Substitutions in an antibody Fv against the thioesterase YigI

The target was YigI, a medium/long-chain acyl-CoA thioesterase. The site comprised a helix near its N-terminus, together with neighbouring strands and loops.

Target sequence: MTIPSATLDLESARLVLAAQPFANLVGTEITGFGDGRATLIVPIRAEIGQQFGYVHGGALSYLADNTLTFAAGTVLGPNVLTVGFTITYLRPARGARLRAEAVVTGSTRRQAVVNCEIYAESDDAEPVLCALAQGTTRTVERDLRP

Starting Fv: VH: QVQLQESGPGLVKPSETLSLTCTVSGFSLSYHGVHWVRQAPGKGLEWLGVIHVIIGAYYNTPFTSRLTISVDTSKNQFSLKLSSVTAADTAVYYCARGLSSDKNHWGQGTLVTVSS VL: EIVLTQSPDFQSVTPKEKVTITCRASQSVYKELHWYQQKPDQSPKLLIKHASELLSGIPSRFSGSGSGTDFTLTINSLEAEDAATYYCQQSTYFPPTFGQGTKLEIK

Backbone model:
């Protein structure tokens, strides 16, 4: 049995995100969802920083993971898990917010391969590409919700 | 074409349970959630919650102990139950789809008065 | 929870004048700020989504602008049927929230 090809709307994706305690702890929001794409935003706060004042690599890795999974959800449906991903940190991240954009680059009925770019943004400067990631997400056969 | 229609009793006694139904047509319940919003007389809009048949329900924090939102897909009906009502729960209750999108549709609303 | 504060709460206006209503969010909602119109005894009606995008069928005298925390709804030449209460609404964060409303009346 396959997940229907029809996708949820952005309002529904926000509901999924709101149900994630870790996303709420980080302060993550979703502003784009559909057609193999997802966009997540994280305000940069001291709590997600590392000892030199930049955003912690763990926060960037979490953001990549969550964004990849949402993008995969646009083509595979809501019952998906990340199989794995690789992230490369290109530049230190600082500013007002992080913006992650993920795009499905290929999929089967049960899997999707997804690319993600993470930018650090400020009101008065061009976005800075801070990290790149690629991962694989797959469907699961049963509802993951408790 | 999209339609949403609220129905239920107009008068509810204090401490009892307010029960409303929203009957819908013209759209896929698999793609869209249905929101409940209320408006006390002369006051602003208050979001109560949303339910999506695949994802589940999410409630505004002040209502989590009293509010249940459910769906019966065989009847295309969404339901709202609010327990232990007081005069403060007197309002027009709306169901709606697509609060923030070009898929925006609201029902006409139904007034519920909580009075002895 | 995101608080949206509208200004003014109430305005009495003359037809054909320009009206400006502001909405300030307690933290950035990016561009996910929307405007509703509600006439007496009617359901709310979405006018503008994503700060500036008019919905189909909405007269071009309505416009919206802003991003982040500060947003504006403008009616360039007020008509009598525009007498209503206007609400801003954000969708970035759950729960979605509405401003307290701005009531426009005709002088």
């Amino acid at each position: 049995m396959t997940i229907p090809s029809a996708t949820l709307d952005l309002e529904s994706a926000r509901l999924v995100l709101a149900a994630q305690p870790f996303a709420n702890l980080v302060g993550t929001e979703i502003t784009g969802f559909g057609d193999g794409r997802a966009t997540l935003i994280v305000p940069i706060r001291a709590e997600i920083g590392q000892q030199f004042g930049y955003v912690h690599g763990g926060a960037l890795s979490y953001l990549a993971d969550n964004t990849l999974t949402f993008a995969a959800g646009t083509v595979l449906g809501p019952n998906v898990l990340t199989v794995g991903f690789t992230i490369t940190y290109l530049r230190p991240a600082r500013g007002a917010r992080l913006r992650a954009e993920a795009v499905v680059t290929g999929s089967t009925r049960r899997q999707a391969v997804v690319n993600c770019e993470i930018y650090a943004e400020s009101d008065d400067a061009e976005p800075v590409l801070c990290a790149l990631a690629q991962g694989t997400t797959r469907t699961v056969e049963r509802d993951l919700r408790p | 074409q999209v339609q949403l229609q609220e129905s239920g009793p107009g008068l509810v006694k204090p401490s009892e349970t307010l029960s409303l139904t929203c009957t819908v047509s013209g759209f896929s319940l698999s793609y869209h959630g249905v929101h409940w919003v209320r408006q006390a007389p002369g006051k602003g809009l208050e979001w109560l919650g949303v339910i999506h048949v695949i994802i589940g329900a999410y409630y505004n924090t002040p209502f989590t102990s009293r509010l249940t939102i459910s769906v019966d897909t065989s009847k295309n009906q969404f339901s709202l139950k609010l327990s232990s009502v007081t005069a403060a729960d007197t309002a027009v209750y709306y169901c709606a789809r697509g609060l923030s999108s070009d898929k925006n549709h609201w029902g006409q609303g139904t007034l519920v008065t909580v009075s002895s | 929870e995101i608080v949206l504060t509208q200004s003014p709460d109430f305005q009495s206006v003359t037809p054909k004048e320009k009206v400006t209503i502001t909405c300030r969010a307690s933290q950035s909602v990016y561009k996910e700020l929307h405007w509703y119109q509600q006439k007496p005894d009617q359901s709310p009606k979405l006018l503008i989504k994503h700060a500036s995008e008019l919905l189909s069928g909405i007269p071009s005298r309505f416009s919206g602008s802003g991003s982040g925390t500060d947003f504006t709804l403008t009616i360039n030449s007020l008509e009598a049927e525009d007498a209503a209460t206007y609400y801003c609404q954000q969708s970035t964060y759950f729960p979605p929230t509405f401003g307290q409303g701005t009531k426009l009346e005709i002088k």

All structures and binding effects described here were computed, and none was measured. Binder residues carry H: or L: for the heavy or light chain, and target residues have no prefix. Numbering is sequential along each chain, with no antibody scheme applied.

In the starting model, H:Val50, H:Ile55, H:Tyr58 and L:Phe94 gathered around Leu15 on the target helix. Glu11 took hydrogen bonds from H:His35 and the CDR-H3 backbone, while L:Glu32 and L:Ser91 held Arg14. The light chain also reached the strands around Glu29.

1. With alanine in place of H:His52 and histidine in place of H:Tyr58, the binder was predicted to bind far more loosely. In the parent, the best design so far, these CDR-H2 residues lay along the helix, H:His52 grazing Leu8, Ser12 and Leu15, and H:Tyr58 resting on Leu15 and Ala18. The variant could not be placed reliably, so reduced cover for the helix was only a possible cause.

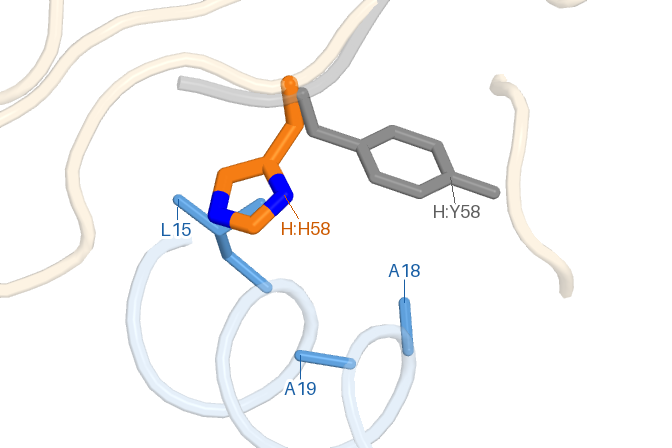
Histidine in place of H:Tyr58, laid onto the parent's pose near Leu15, Ala18 and Ala19, with the old side chain gray, the new one orange and target residues blue. Only one of the repeated predictions is pictured each time, with dashes for its possible hydrogen bonds; a bond that most other predictions lack is treated as absent in the text.

2. Glycine in place of H:Ile54 was predicted to weaken binding. The isoleucine had made a backbone hydrogen bond to Arg145, near the target's C-terminus. No dependable pose emerged, but glycine's flexibility may have unsettled the part of CDR-H2 that made this bond.

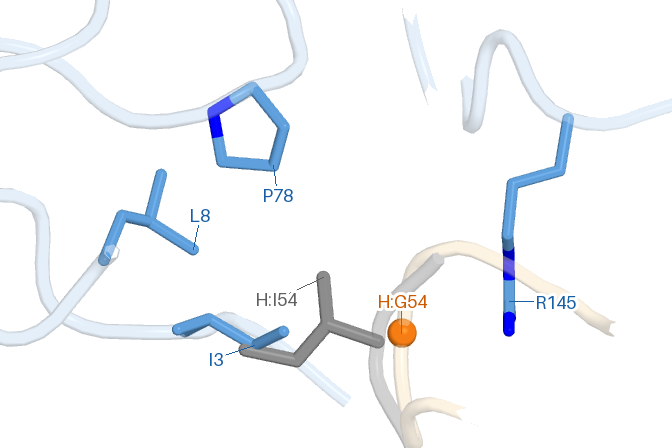
Glycine in place of H:Ile54, with Ile3, Leu8, Pro78 and Arg145.

3. Tyrosine in place of H:Gly56 was computed to be strongly unfavorable. The glycine had only brushed Leu15 and Arg145, and the variant's contacts were uncertain. A bulky ring may not have fitted, or the loop may have needed backbone angles that glycine adopts most easily.

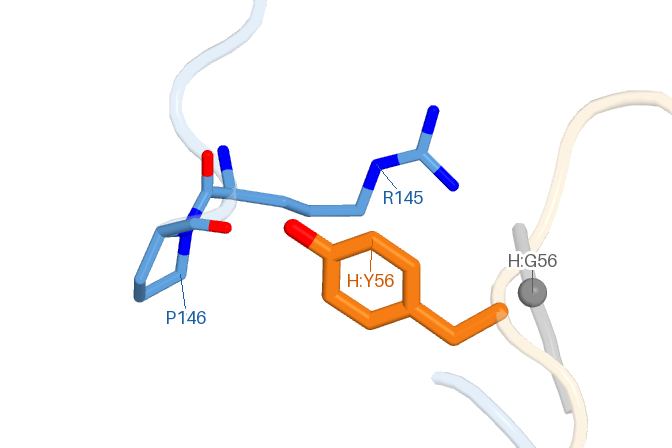
Tyrosine in place of H:Gly56, laid onto the parent's pose beside Arg145 and Pro146.

4. Glutamate in place of H:Ile55 and aspartate in place of H:Gly56 were expected to make binding much weaker. H:Ile55 had nestled among Leu8, Ser12, Leu15 and Val16. There was no trustworthy model of the variant, though carboxylates would be costly to bury against so nonpolar a patch, and the glycine was lost again.

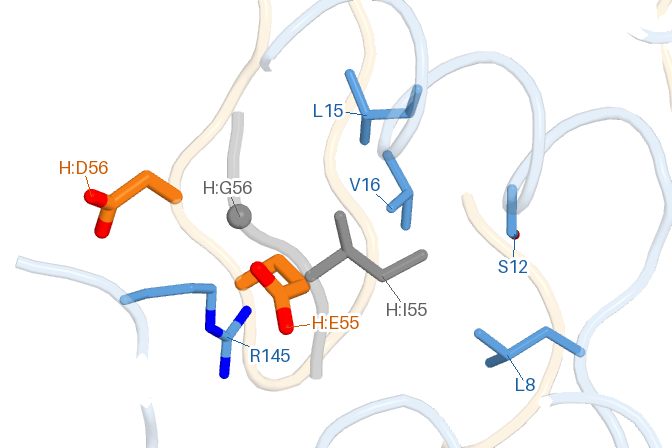
Glutamate in place of H:Ile55 and aspartate in place of H:Gly56, laid onto the parent's pose near Leu8, Ser12, Leu15, Val16 and Arg145.

5. With tyrosine in place of H:Ile55 and phenylalanine in place of H:Tyr58, the binder was computed to hold the target far less tightly. Both original residues had leaned on Leu15. One position gained bulk and the other lost a hydroxyl, but this pair, which gave no reliable pose, could not by itself separate the effects.

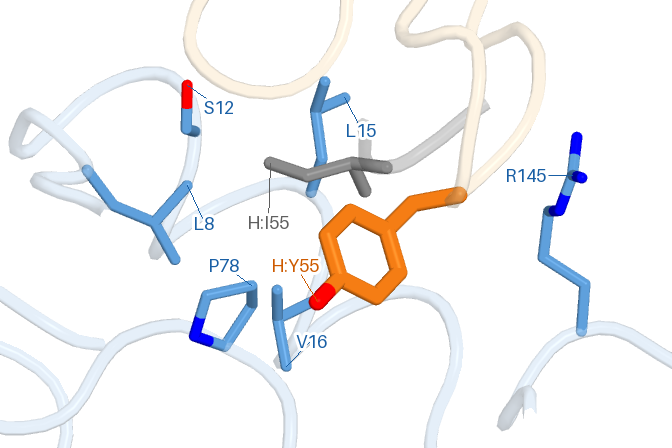
Tyrosine in place of H:Ile55, with Leu8, Ser12, Leu15, Val16, Pro78 and Arg145.

6. Arginine in place of H:Gly56 and threonine in place of H:Tyr58 were predicted to weaken binding greatly. The variant's placement was unresolved. Threonine would probably have covered less of Leu15 and Ala18 than the ring had, and every variant that replaced H:Gly56 had fared badly, so either substitution could have contributed.

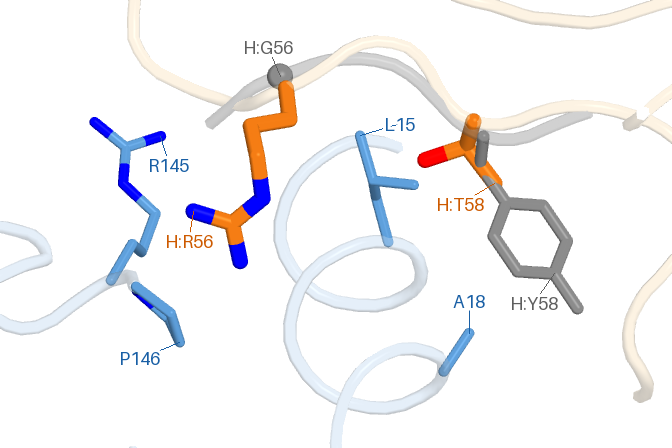
Arginine in place of H:Gly56 and threonine in place of H:Tyr58, laid onto the parent's pose near Leu15, Ala18, Arg145 and Pro146.

7. Tyrosine in place of H:Ile55, on its own, was modelled as unfavorable. No firm pose was obtained, but the patch around Leu15 and Val16 seemed to suit a compact aliphatic side chain better than a ring. The loss was smaller than in variant 5, suggesting that phenylalanine at H:58 had added to the damage there.

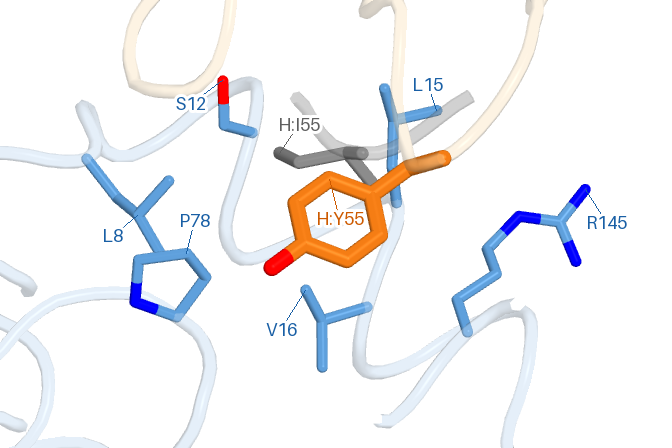
Tyrosine in place of H:Ile55, shown among Leu8, Ser12, Leu15, Val16, Pro78 and Arg145.

8. Lysine in place of L:Tyr93 was expected to make binding much tighter. Both side chains at this CDR-L3 position lay against Glu29, but lysine brought a complementary charge, the probable source of the gain. Elsewhere, L:Tyr30 gained a hydrogen bond to Glu29 and H:Tyr31 a backbone hydrogen bond to Ser12, while L:Thr92 eased away from Glu29. This variant became the parent.

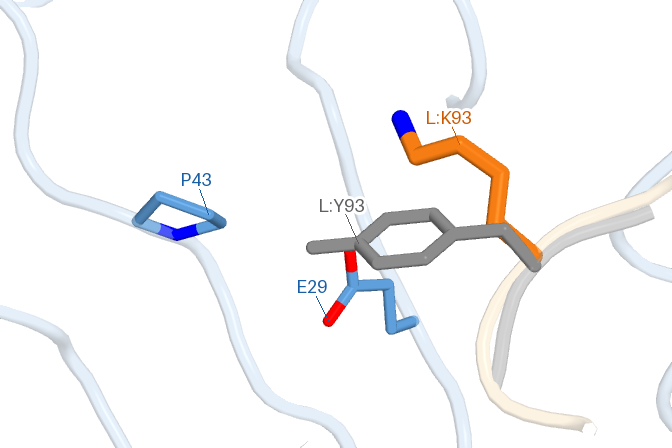
Lysine in place of L:Tyr93, with Glu29 and Pro43.

9. With proline in place of H:Val50 and phenylalanine in place of H:His52, the binder was predicted to bind more loosely. Phenylalanine traded the histidine's contact with Leu8 for Glu11, Ser12 and Leu15. Proline, however, scarcely reached Leu15, where valine had packed, and H:His32 lost its hydrogen bond to Asp9. These losses may have outweighed the ring's new contacts.

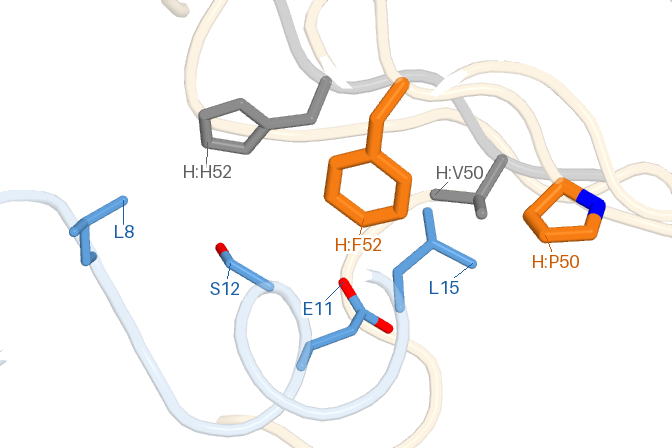
Proline in place of H:Val50 and phenylalanine in place of H:His52, with Leu8, Glu11, Ser12 and Leu15.

10. Alanine in place of H:His52 and tryptophan in place of H:Ile55 were predicted to weaken binding sharply. Alanine gave up Leu8 and only skimmed Leu15. Tryptophan kept Leu8 and Val16 and reached Pro78, but lost the isoleucine's hold on Ser12 and Leu15. Poorer packing along the helix plausibly counted for more than a new backbone hydrogen bond from H:Gly98 to Glu11.

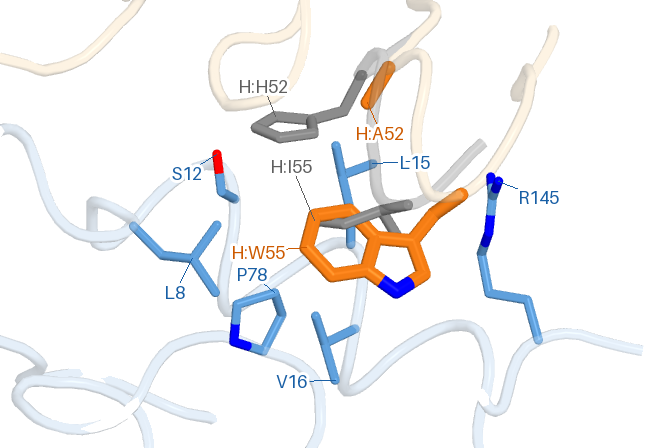
Alanine in place of H:His52 and tryptophan in place of H:Ile55, with Leu8, Ser12, Leu15, Val16, Pro78 and Arg145.

11. Arginine in place of H:Ser100 with asparagine in place of L:Ser91 was computed to be very unfavorable. H:Ser100 had made only marginal contact with Glu11 in the parent, whereas L:Ser91 had hydrogen-bonded to Arg14 through backbone and side chain. With no credible pose, disrupted bonding and a positive charge brought near Arg14 both remained possible explanations.

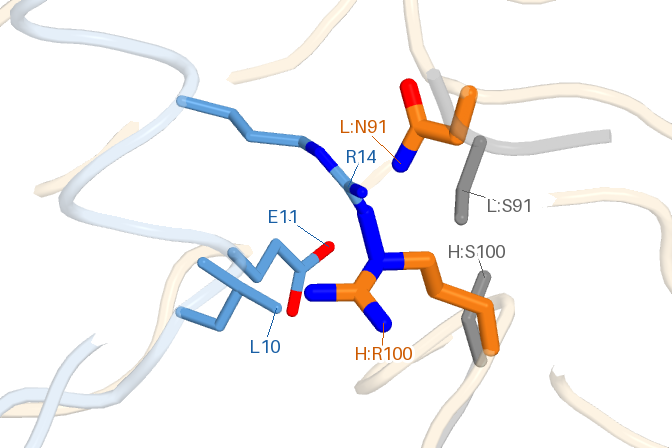
Arginine in place of H:Ser100 and asparagine in place of L:Ser91, with Leu10, Glu11 and Arg14.

12. Arginine in place of both H:Leu99 and L:Thr92 was expected to make binding far weaker. H:Leu99 had made a backbone hydrogen bond to Glu11, and L:Thr92 had lightly touched Glu29. The variant had no settled pose to explain the loss, but positive charge near these glutamates was evidently no guarantee of a gain.

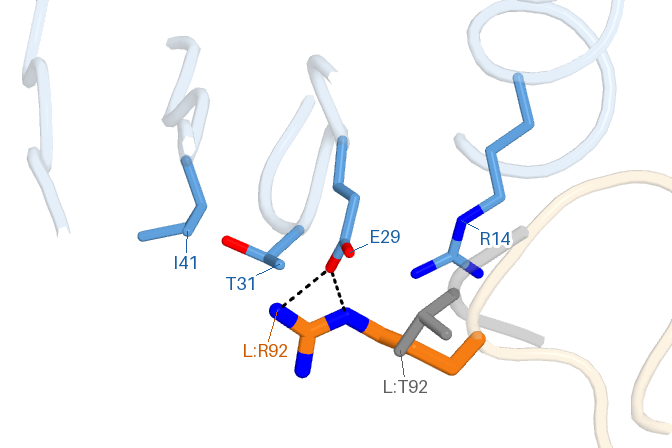
Arginine in place of L:Thr92, with Arg14, Glu29, Thr31 and Ile41.

13. With leucine in place of both H:Gly33 and L:Thr92, the binder was predicted to bind more tightly. In CDR-H1, where glycine had hardly met Ser12, leucine fitted against Glu11, Ser12 and Leu15. The light-chain leucine made fuller contact with Glu29 than threonine had. Added packing at either site may have outweighed the lost hydrogen bonds from H:Tyr31 to Ser12 and H:His32 to Asp9. Both leucines were carried into the new parent.

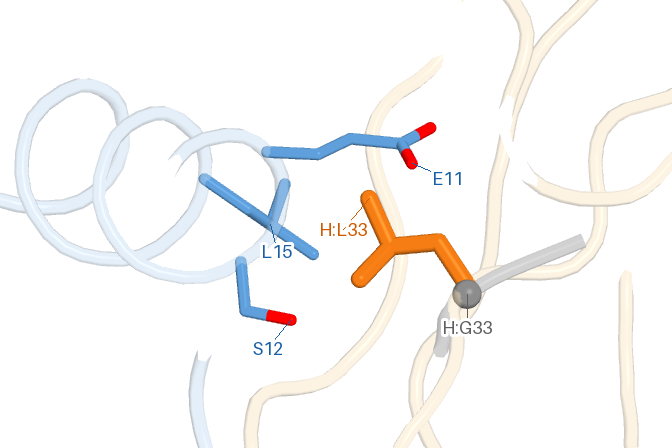
Leucine in place of H:Gly33, with Glu11, Ser12 and Leu15.

14. Asparagine in place of L:Tyr30 was predicted to weaken binding. This CDR-L1 tyrosine had hydrogen-bonded to Glu29 and rested on Ile41. Asparagine only grazed Glu29 and Thr31, and was apparently too short to do either job.

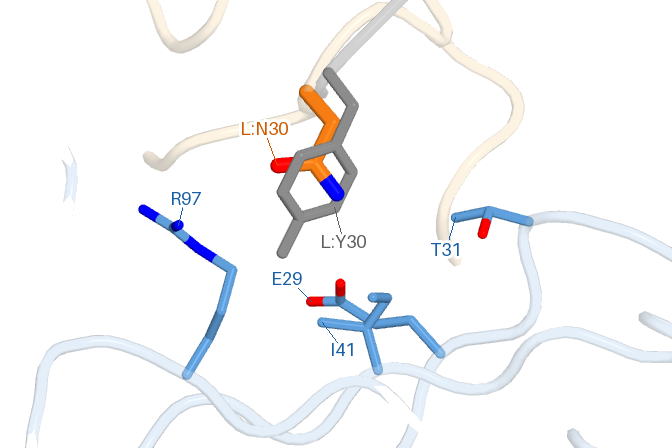
Asparagine in place of L:Tyr30, with Glu29, Thr31, Ile41 and Arg97.

15. Glycine in place of H:Ile54 with histidine in place of H:Tyr58 was modelled as favorable, and both were kept. Position H:54 exchanged a faint contact with Pro78 for one with Arg145, and histidine touched Leu15 and Ala18 more lightly than tyrosine had. Elsewhere, H:His35 lost its packing against Glu11, and H:Lys103 gained a salt bridge to Asp9. The local contacts did not explain the gain, though that bridge may have helped. Unlike in variant 2, H:Ile54 had no hydrogen bond to Arg145 to lose, which perhaps made glycine easier to accept.

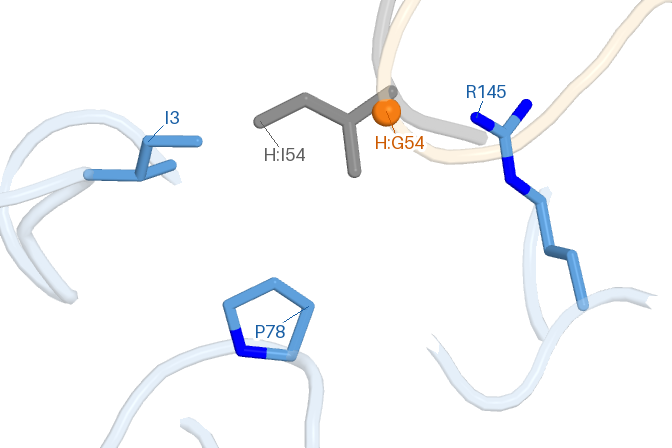
Glycine in place of H:Ile54, with Ile3, Pro78 and Arg145.

The best design overall was variant 15, predicted to bind far better than the starting Fv. It carried H:Leu33, H:Gly54, H:His58, L:Leu92 and L:Lys93, and its confidently modelled interface included a salt bridge from L:Lys93 to Glu29.

Final Fv: VH: QVQLQESGPGLVKPSETLSLTCTVSGFSLSYHLVHWVRQAPGKGLEWLGVIHVGIGAHYNTPFTSRLTISVDTSKNQFSLKLSSVTAADTAVYYCARGLSSDKNHWGQGTLVTVSS VL: EIVLTQSPDFQSVTPKEKVTITCRASQSVYKELHWYQQKPDQSPKLLIKHASELLSGIPSRFSGSGSGTDFTLTINSLEAEDAATYYCQQSLKFPPTFGQGTKLEIK

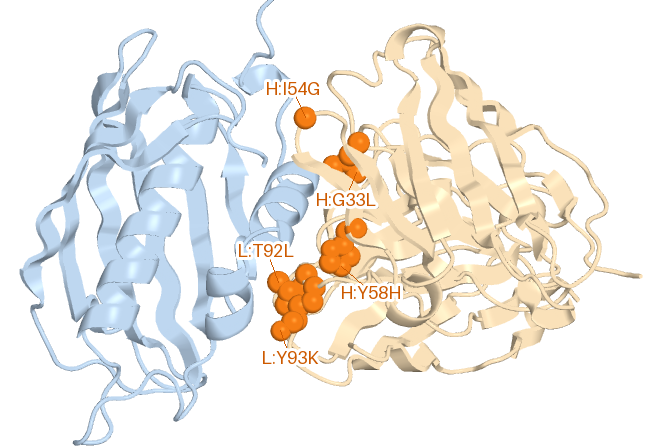
The whole final complex, with the target pale blue, the binder pale orange and side chains that differ from the start as orange spheres.

On the target's strands, the predictions favored a positive side chain, lysine, at L:93 opposite Glu29, and tyrosine at L:30 to reach both Glu29 and Ile41. On the helix, they favored compact nonpolar packing around Leu15 and Val16, notably from H:Ile55, with H:Val50 and L:Phe94 alongside. The best design also kept H:His35 and the H:Leu99 backbone bonded to Glu11, and L:Glu32 and L:Ser91 to Arg14, and it paired H:Lys103 with Asp9. The leucines at H:33 and L:92 were supported only as a pair, as were H:Gly54 and H:His58, each of which had appeared in a losing variant of the starting design.

The predictions argued against large rings at H:55, replacing H:Gly56 and shortening L:Tyr30. Less certainly, because they came in pairs, they disfavored glutamate at H:55, substitutions at H:50, H:52 and L:91, and arginine at H:99, H:100 or L:92.